# Nanobody mutations against a Chloroflexota glutamyl-tRNA amidotransferase

The target was glutamyl-tRNA amidotransferase from a Chloroflexota bacterium.

Target sequence: MTLMQRIEAAMREAMKARDERRTQTLRMAIAAAQNRRIELRRDLTDDDVVEIVGKQVKQRRESEELFRTGARPELAEREAAEAAILGEFLPEPLAADEIERLVRAAIVDTGAAGPADLGRVMGRVAPQVRGRADGRALSELVRTLLSERGSSG

Starting nanobody, numbered sequentially along the chain: QVQLQESGGGSVQAGGSLTLSCAASGYTSSSYVIGWFRQAPGKENEGVAAILISDGRTTYADSVKGRFTISRDNAKDTVYLRMNSLKPEDTAIYYCASKEILYNGIVDGFYWGQGTQVTVSS

Here is the predicted structure of the unmutated complex.
């Protein structure tokens, strides 16, 4: 069963259970996946679906923090609940220390010496963390660690 | 490194207006919430207003809605809090704060300014 099939089945079960929040949340994810399939002009792989769902989770976490910072906790709780529903379909996110360990290993494995080597390090580590870490945050960590390495003679 | 510097605090009579500024620099992502908190003497911190940088959405605490406006100058890395119809209960130290939102809601980088005093006399 593909990841997309699992999401679709979960939405149908939520409809039967009259779970309105779960149904609406999953319907939005399915719509985003359908739009992406049209853009790509090919069927989606499970990796494609993980990327789409991961973006949906991030958007809800952004809204959650907006509402918490602006003292709207009831709205923040709604966003958190939707993010949790979508998160059921993602692999478990990596802890910050595990991401750092993987990045440091990739720097060693590629022989990277400084910031000019960012692309090579990213090419090594990005596949290992797909769907489990933010790509921009990963890139920034790699850049930071390469700057530290480049300062040593 | 993200740096936040507040300015624009001061003393004003009730019914008056002030605009606070938060100069924000060092961001490397577009997924930030920047907002204002305040702490009155003897009270807990409370959120006042926030803006999500990625799409410009704003939200406000009920106690300030309709009186305060948060905005961002896209040509400058500055977030403003325009405070109108000020009341003595708005007296507090106002802090600019920001958070970066990562994948799955992990917050990386929680930054806090030094604060600026706002005093509203009756």
């Amino acid at each position: 069963m593909t990841l997309m099939q699992r999401i679709e089945a979960a939405m149908r079960e939520a409809m039967k259970a009259r779970d309105e929040r779960r149904t609406q949340t999953l319907r939005m994810a399915i719509a985003a996946a359908q739009n992406r399939r049209i853009e790509l002009r090919r069927d989606l792989t499970d990796d494609d679906v993980v990327e789409i769902v991961g973006k949906q989770v991030k958007q809800r976490r952004e809204s959650e923090e907006l509402f918490r910072t602006g003292a709207r906790p009831e709205l923040a709780e709604r966003e958190a609940a939707e993010a949790a529903i979508l998160g059921e379909f993602l692999p478990e996110p990596l802890a910050a220390d595990e991401i750092e360990r993987l990045v440091r290993a990739a720097i060693v494995d590629t022989g990277a010496a400084g910031p000019a080597d960012l692309g090579r390090v990213m090419g090594r580590v990005a596949p290992q963390v797909r769907g489990r870490a933010d790509g921009r945050a990963l890139s920034e960590l790699v850049r930071t660690l390469l700057s530290e390495r480049g300062s040593s003679g | 490194q993200v740096q936040l510097q507040e300015s624009g605090g001061g003393s004003v009579q009730a019914g008056g207006s002030l605009t606070l500024s938060c100069a924000a620099s060092g961001y490397t992502s577009s997924s930030y919430v920047i907002g204002w908190f305040r702490q009155a003497p003897g009270k807990e911190n409370e959120g006042v207003a926030a803006i999500l940088i990625s799409d410009g959405r704003t939200t406000y605490a009920d106690s300030v809605k309709g009186r305060f406006t948060i905005s961002r100058d896209n040509a400058k890395d500055t977030v403003y809090l325009r405070m109108n119809s000020l009341k003595p209960e708005d007296t507090a130290i106002y802090y600019c704060a920001s958070k970066e939102i990562l994948y799955n809601g992990i917050v990386d980088g929680f930054y806090w300014g030094q604060g600026t005093q706002v005093t509203v006399s009756s």

All structures and mutation effects were inferred from computational predictions, not measured.

## 1. Gly105 to Arg

Mutating binder Gly105 to Arg in CDR3 gave a predicted gain and was kept. The starting design had no reliable placement on the target, whereas the mutant docked with Arg105 against target Pro93. The long side chain may have supplied a packing surface that glycine lacked.

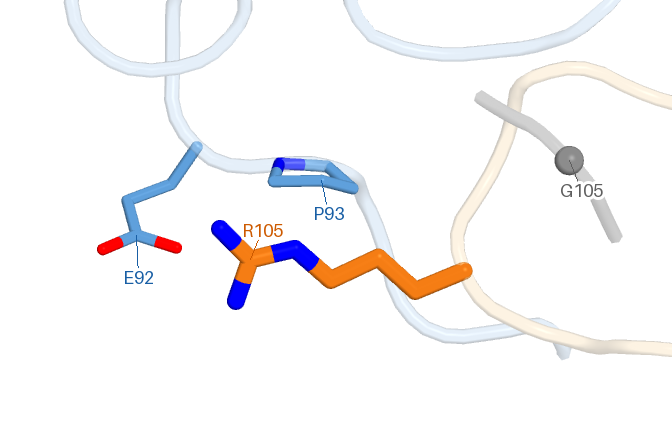
Gly105 to Arg near target Glu92 and Pro93, with the old binder overlaid on the new pose (old residue gray, new orange, target blue). Each close-up shows one of several predicted models, with close polar atoms joined by dashes; some don't hold up in repeat predictions, and the text doesn't count them.

## 2. Leu52 to Val

Computed binding fell sharply when binder Leu52 in CDR2 became Val. Leucine had rested against target Glu62 and Leu66, and the mutant could not be placed confidently. Valine was probably too short to reach this helical patch.

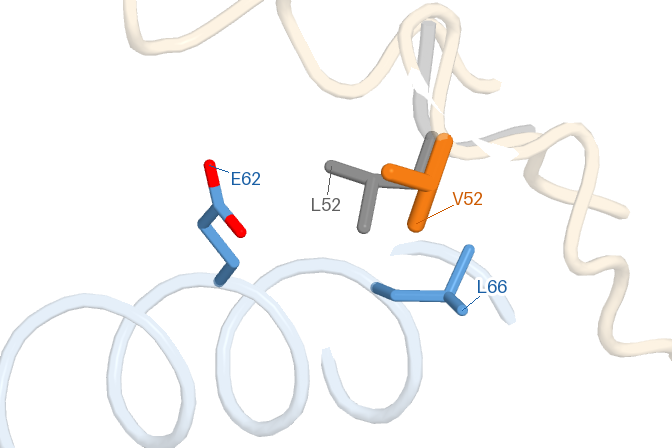
Leu52 to Val, overlaid on the earlier pose, with target Glu62 and Leu66.

## 3. Ser29 to Asp

Changing binder Ser29 to Asp in CDR1 left predicted binding about level, and Ser was retained. Packing against target Arg136 gave way to a backbone hydrogen bond, and binder Tyr103 gained contact with target Val57. Repulsion between the new carboxylate and target Glu140 may have offset any benefit.

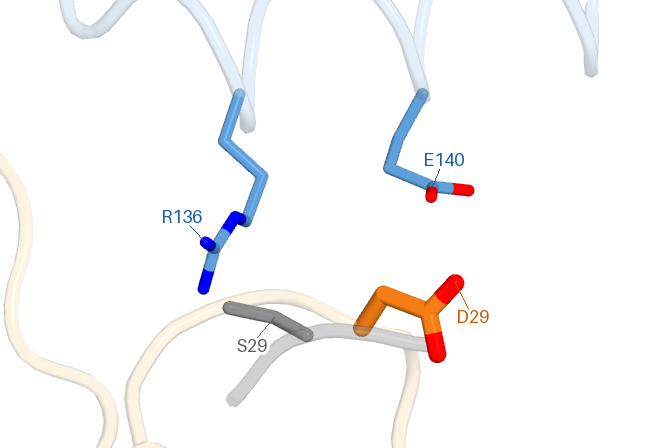
Ser29 to Asp beside target Arg136 and Glu140.

## 4. Asn104 to Val

Binder Asn104 to Val in CDR3 was predicted to boost binding greatly, making this mutant the best design so far. Asparagine had made no stable contact. Valine nestled against target Gly54, Val57 and Leu90, and its backbone hydrogen-bonded to target Arg61. This largely nonpolar patch apparently suited a compact hydrophobic group better than an amide.

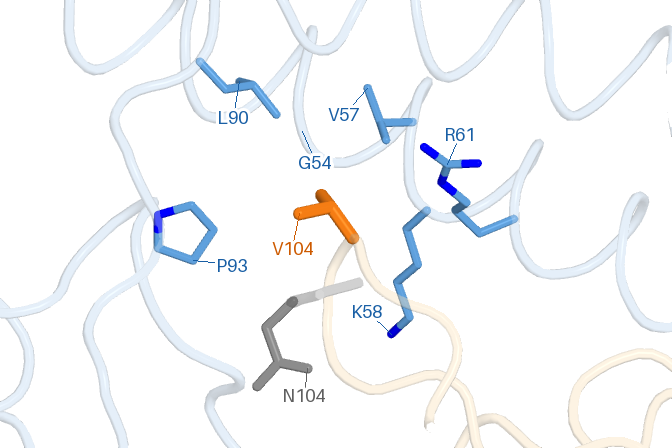
Asn104 to Val among target Gly54, Val57, Arg61 and Leu90.

## 5. Ile101 to Leu and Tyr103 to Arg

Together, binder Ile101 to Leu and Tyr103 to Arg in CDR3 caused a large predicted loss. Tyrosine had contacted target Gly54 and the Gly131–Asp134 loop, with hydrogen bonds to Gly131 and Asp134, but arginine found no steady partner. Position 101 traded target Arg61 for Glu65, the binder shifted, and its Val104 lost target Gly54, Val57 and Arg61. Removing the ring was a plausible cause, though neither mutation was isolated.

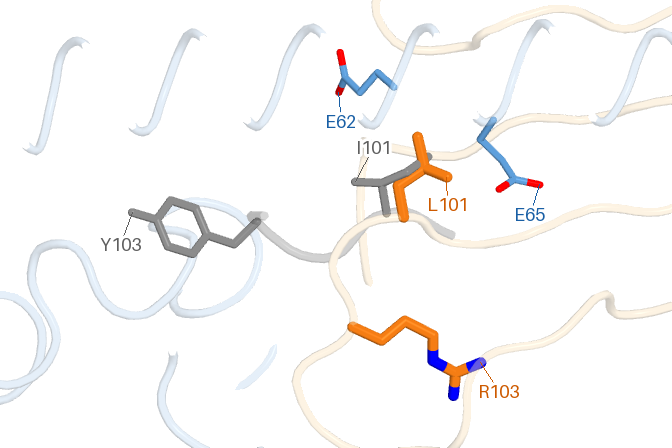
Ile101 to Leu and Tyr103 to Arg with target Glu62 and Glu65, the old binder overlaid on the new pose.

## 6. Leu52 to Ala and Leu102 to Ile

A nanobody with Leu52 to Ala in CDR2 and Leu102 to Ile in CDR3 was expected to be a much weaker binder. Alanine still touched target Glu62 but lost Leu66, while isoleucine only grazed target Asp134, where leucine had packed. Binder Tyr103 and Ile106 also lost target Gly54 and Glu65, respectively. The result was consistent with a need for reach at position 52.

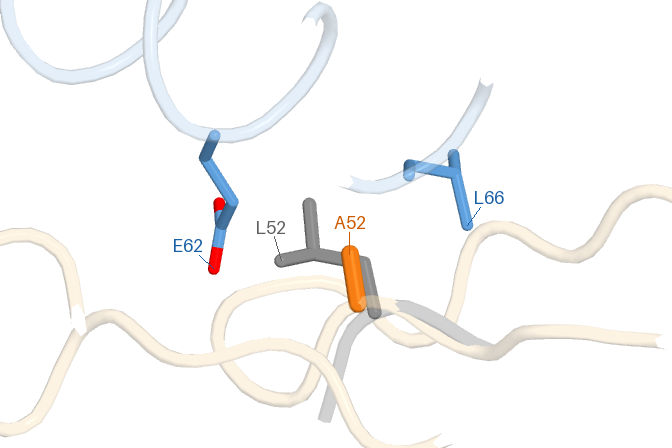
Leu52 to Ala beside target Glu62 and Leu66.

## 7. Lys99 to Leu and Tyr103 to Gly

Computed binding dropped steeply with binder Lys99 to Leu and Tyr103 to Gly, both in CDR3. The pair removed lysine's salt bridge to target Glu65 and the ring lying against the target's Gly131–Asp134 loop, leaving no dependable binding mode. Either loss could have been responsible.

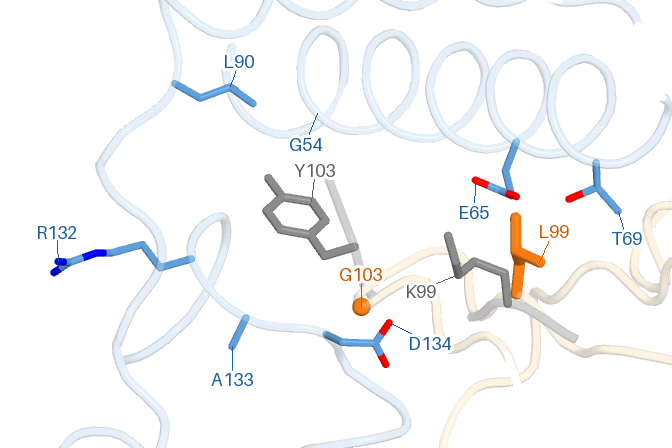
Lys99 to Leu and Tyr103 to Gly, overlaid on the earlier pose, with target Gly54, Glu65 and Arg132–Asp134.

## 8. Ser29 to Lys and Arg57 to Leu

Combining binder Ser29 to Lys in CDR1 with Arg57 to Leu in CDR2 was predicted to diminish binding severely. Docking became uncertain. Leucine could not reproduce arginine's hydrogen bond to target Ser63, and lysine may have been repelled by target Arg136, which serine had brushed. These effects could not be separated.

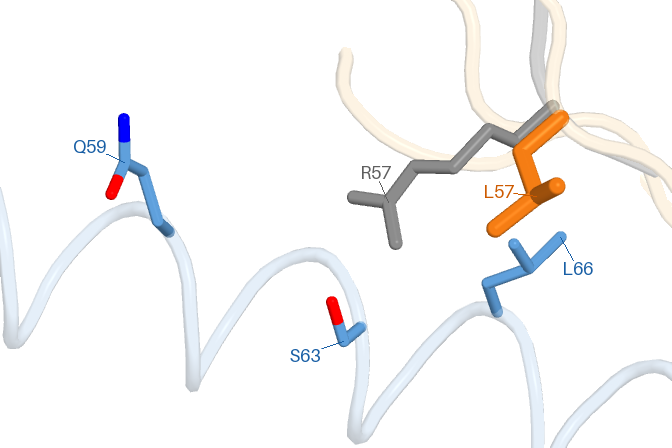
Arg57 to Leu, overlaid on the earlier pose, with target Gln59, Ser63 and Leu66.

## 9. Thr58 to Val

Binder Thr58 to Val in CDR2 made little predicted difference and was not adopted. Both similarly sized side chains merely skimmed target Leu66, suggesting that the hydroxyl mattered little.

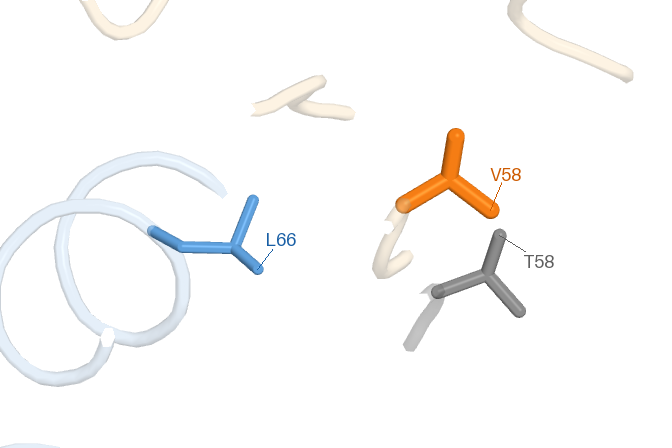
Thr58 to Val near target Leu66.

## 10. Ile53 to Lys and Thr58 to Tyr

Computed binding went up with binder Ile53 to Lys and Thr58 to Tyr in CDR2, and both were carried forward. Their own contacts did not explain this: position 53 still had no stable partner, and position 58 stayed at the fringe of target Leu66. The benefit may have been indirect, since binder Arg57 gained a salt bridge to target Glu62, and binder Leu102 and Val104 reached target Ala96 and Lys58, respectively. Binder Ile101 meanwhile lost target Arg61.

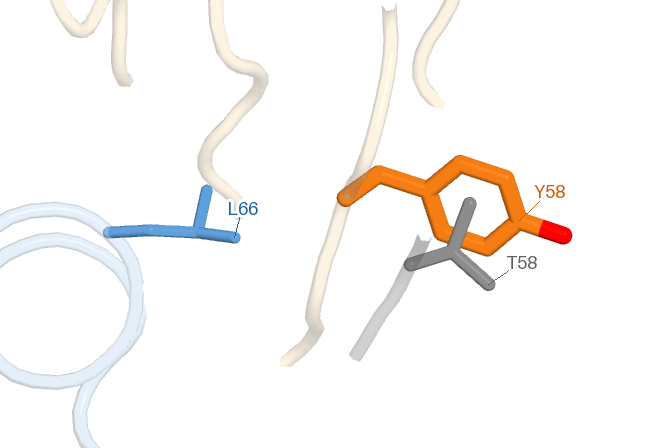
Thr58 to Tyr near target Leu66.

## 11. Ser29 to Val and Leu102 to Lys

A large predicted loss followed binder Ser29 to Val in CDR1 and Leu102 to Lys in CDR3. Serine had lain against target Ala137 and Glu140, and leucine against target Ala96, but the mutant had no convincing placement. A charge at a nonpolar contact, added bulk at position 29, or both may have been to blame.

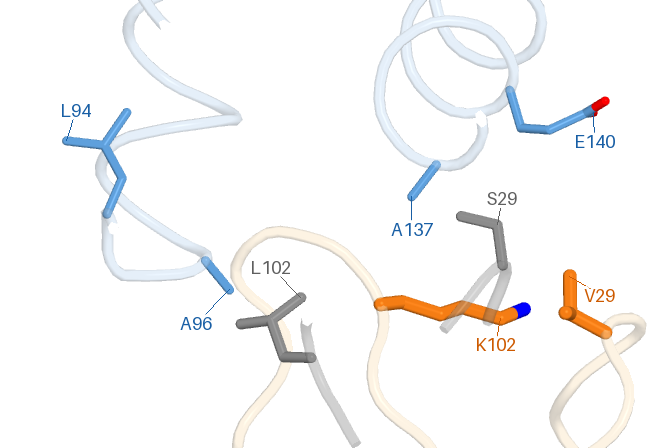
Ser29 to Val and Leu102 to Lys, overlaid on the earlier pose, with target Leu94, Ala96, Ala137 and Glu140.

## 12. Arg57 to Phe

With Arg57 to Phe in CDR2, the nanobody was expected to be a far weaker binder. A phenyl ring could supply neither the salt bridge to target Glu62 nor the hydrogen bond to Ser63, which probably explained why no reliable complex emerged.

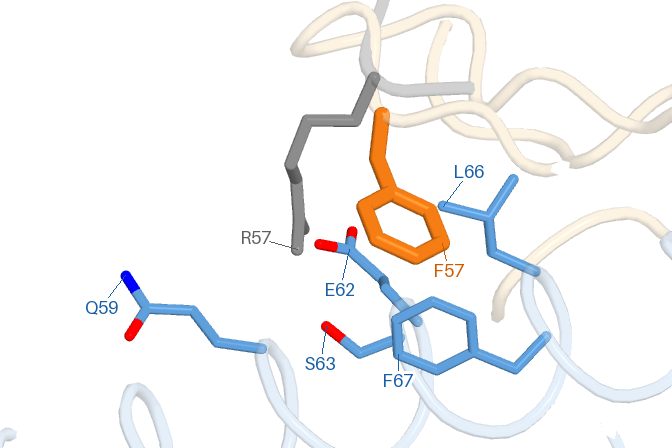
Arg57 to Phe, overlaid on the earlier pose, with target Glu62, Ser63, Leu66 and Phe67.

## 13. Leu102 to Ile

Computed binding was essentially unchanged by binder Leu102 to Ile in CDR3, and Leu stayed. The contacts did not explain this tolerance, as packing against target Ala96, Leu66 and Gly54 was lost by binder positions 102, 52 and 104, respectively, along with binder Lys99's salt bridge. The result pointed to Leu52 to Ala as the likelier problem in mutant 6, although the background differed.

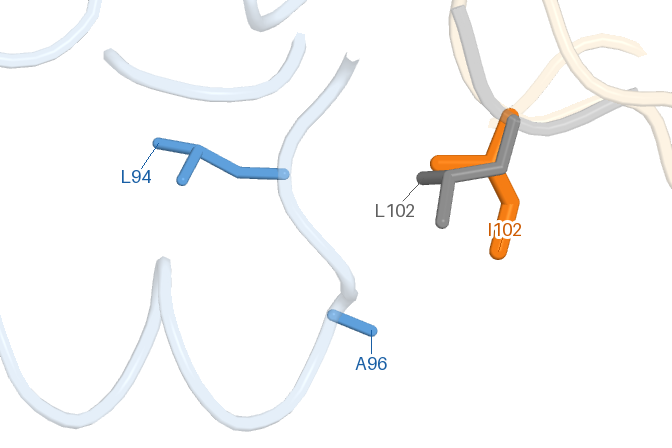
Leu102 to Ile near target Leu94 and Ala96.

## 14. Val104 to Gln

Binder Val104 to Gln in CDR3 was predicted to diminish binding. Glutamine kept target Pro93 but lost Gly54, Val57, Lys58 and the backbone hydrogen bond to Arg61. Binder Ile101 regained target Arg61, while binder Val33 and Leu102 lost packing. Once more, an amide seemed a poorer fit than valine.

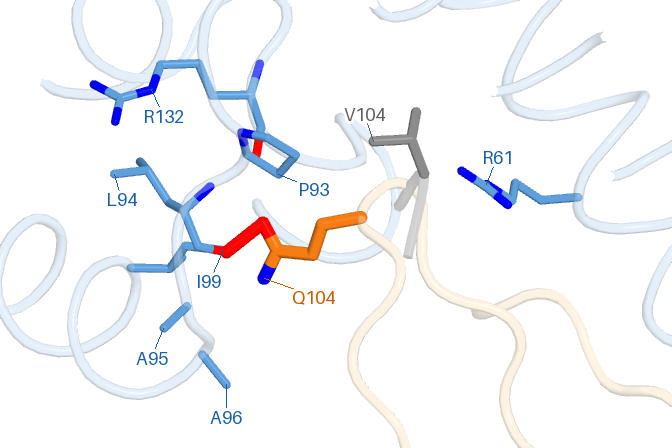
Val104 to Gln with target Arg61, Pro93–Ala96 and Arg132.

## 15. Phe110 to His

Changing binder Phe110 to His in CDR3 sent computed binding far down. The mutant lacked a trustworthy pose, which phenylalanine's marginal contact with target Glu65 and Thr69 did not explain. The nonpolar ring may instead have supported the shape of CDR3.

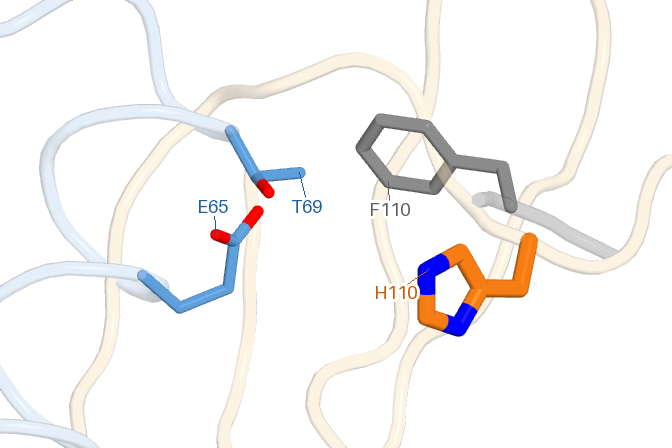
Phe110 to His, overlaid on the earlier pose, with target Glu65 and Thr69.

## 16. Arg57 to Trp

Binder Arg57 to Trp in CDR2 produced a large predicted loss. Arginine had engaged target Glu62 and Ser63, and docking again became unreliable without it. As with Leu and Phe, hydrophobic bulk apparently could not replace a flexible, positively charged group.

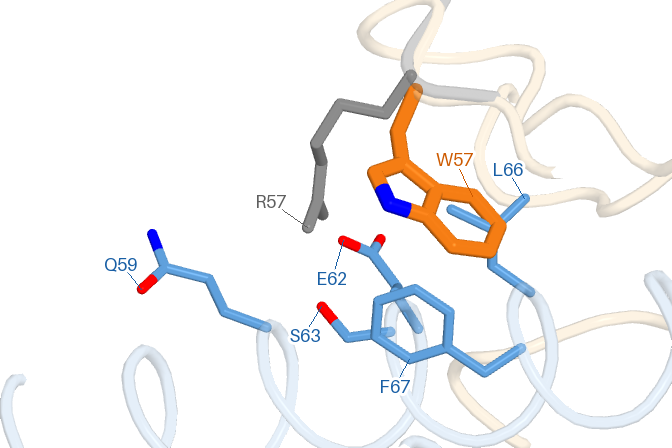
Arg57 to Trp, overlaid on the earlier pose, with target Glu62, Ser63, Leu66 and Phe67.

## 17. Tyr103 to Asn

The nanobody carrying Tyr103 to Asn in CDR3 was expected to be a weaker binder. Tyrosine had spanned target Gly54 and the Gly131–Asp134 loop, whereas asparagine touched only target Lys58. The binder moved, and its Leu102 and Val104 lost packing. The smaller side chain probably could not bridge helix and loop.

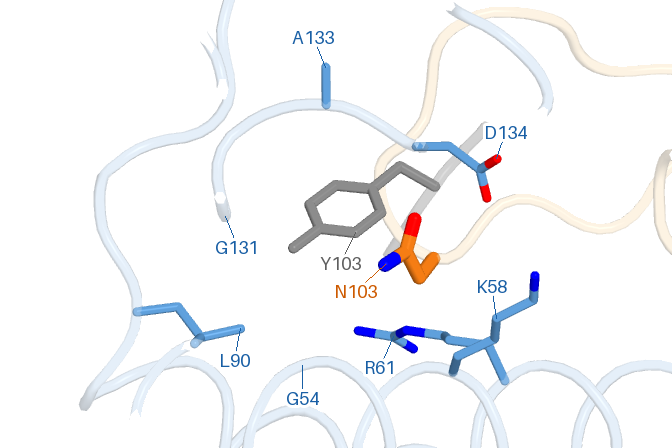
Tyr103 to Asn with target Gly54, Lys58, Gly131 and Asp134.

## 18. Ile106 to Ala

Computed binding went down when binder Ile106 in CDR3 became Ala. Isoleucine had lain against target Arg61, Glu64 and Glu65, likely along their hydrocarbon stems, while alanine made no lasting contact. Contacts elsewhere in CDR1 and CDR3 rearranged, apparently without compensating.

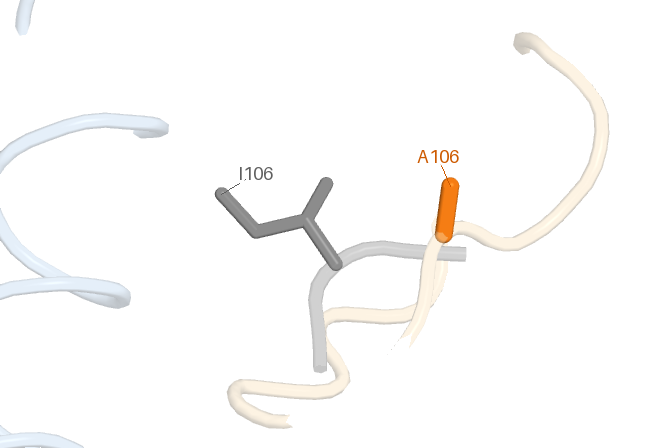
Ile106 to Ala, with the old binder overlaid on the new pose and no target residue near enough to draw.

## The best design and what the predictions favored

Mutant 10 was the best design overall, carrying Ile53 to Lys, Thr58 to Tyr, Asn104 to Val and Gly105 to Arg. It had a confidently modelled interface and was predicted to bind far better than the starting nanobody.

Final sequence: QVQLQESGGGSVQAGGSLTLSCAASGYTSSSYVIGWFRQAPGKENEGVAAILKSDGRYTYADSVKGRFTISRDNAKDTVYLRMNSLKPEDTAIYYCASKEILYVRIVDGFYWGQGTQVTVSS

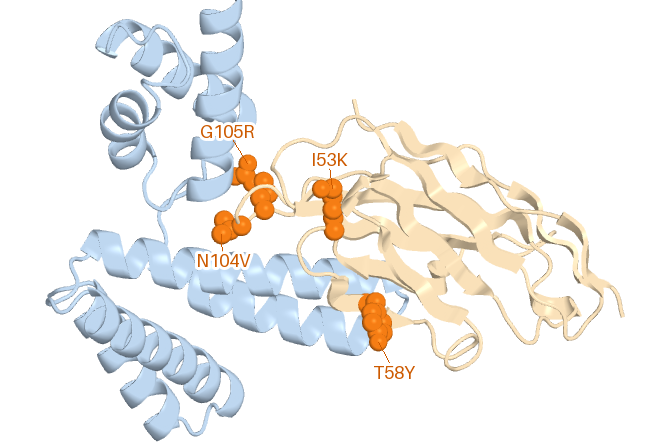
The final complex, with the target pale blue, the binder pale orange and the mutated side chains as orange spheres.

The predictions favored a binder that gripped the target's helical Gly54–Gly70 stretch with both charge and nonpolar packing. Positive side chains at binder positions 57 and 99 paired with target Glu62 and Glu65, although Lys99 was never changed alone. Large aliphatic side chains suited positions 52 and 106. Binder Tyr103 bridged to the target's Gly131–Asp134 loop, compact Val104 fitted the patch around target Val57, and Arg outperformed Gly at binder position 105. Binder Ser31, Val33, Phe37, Ala50, Thr59 and Ala61 also lined the interface but went untested.

The predictions disfavored hydrophobic replacements for binder Arg57, shorter side chains at 52 or 106, removing the ring at 103, amides at 104, and His in place of Phe110. Asp29, Val58 and Ile102 were each tolerated, while Lys53 and Tyr58 could be credited only as a pair.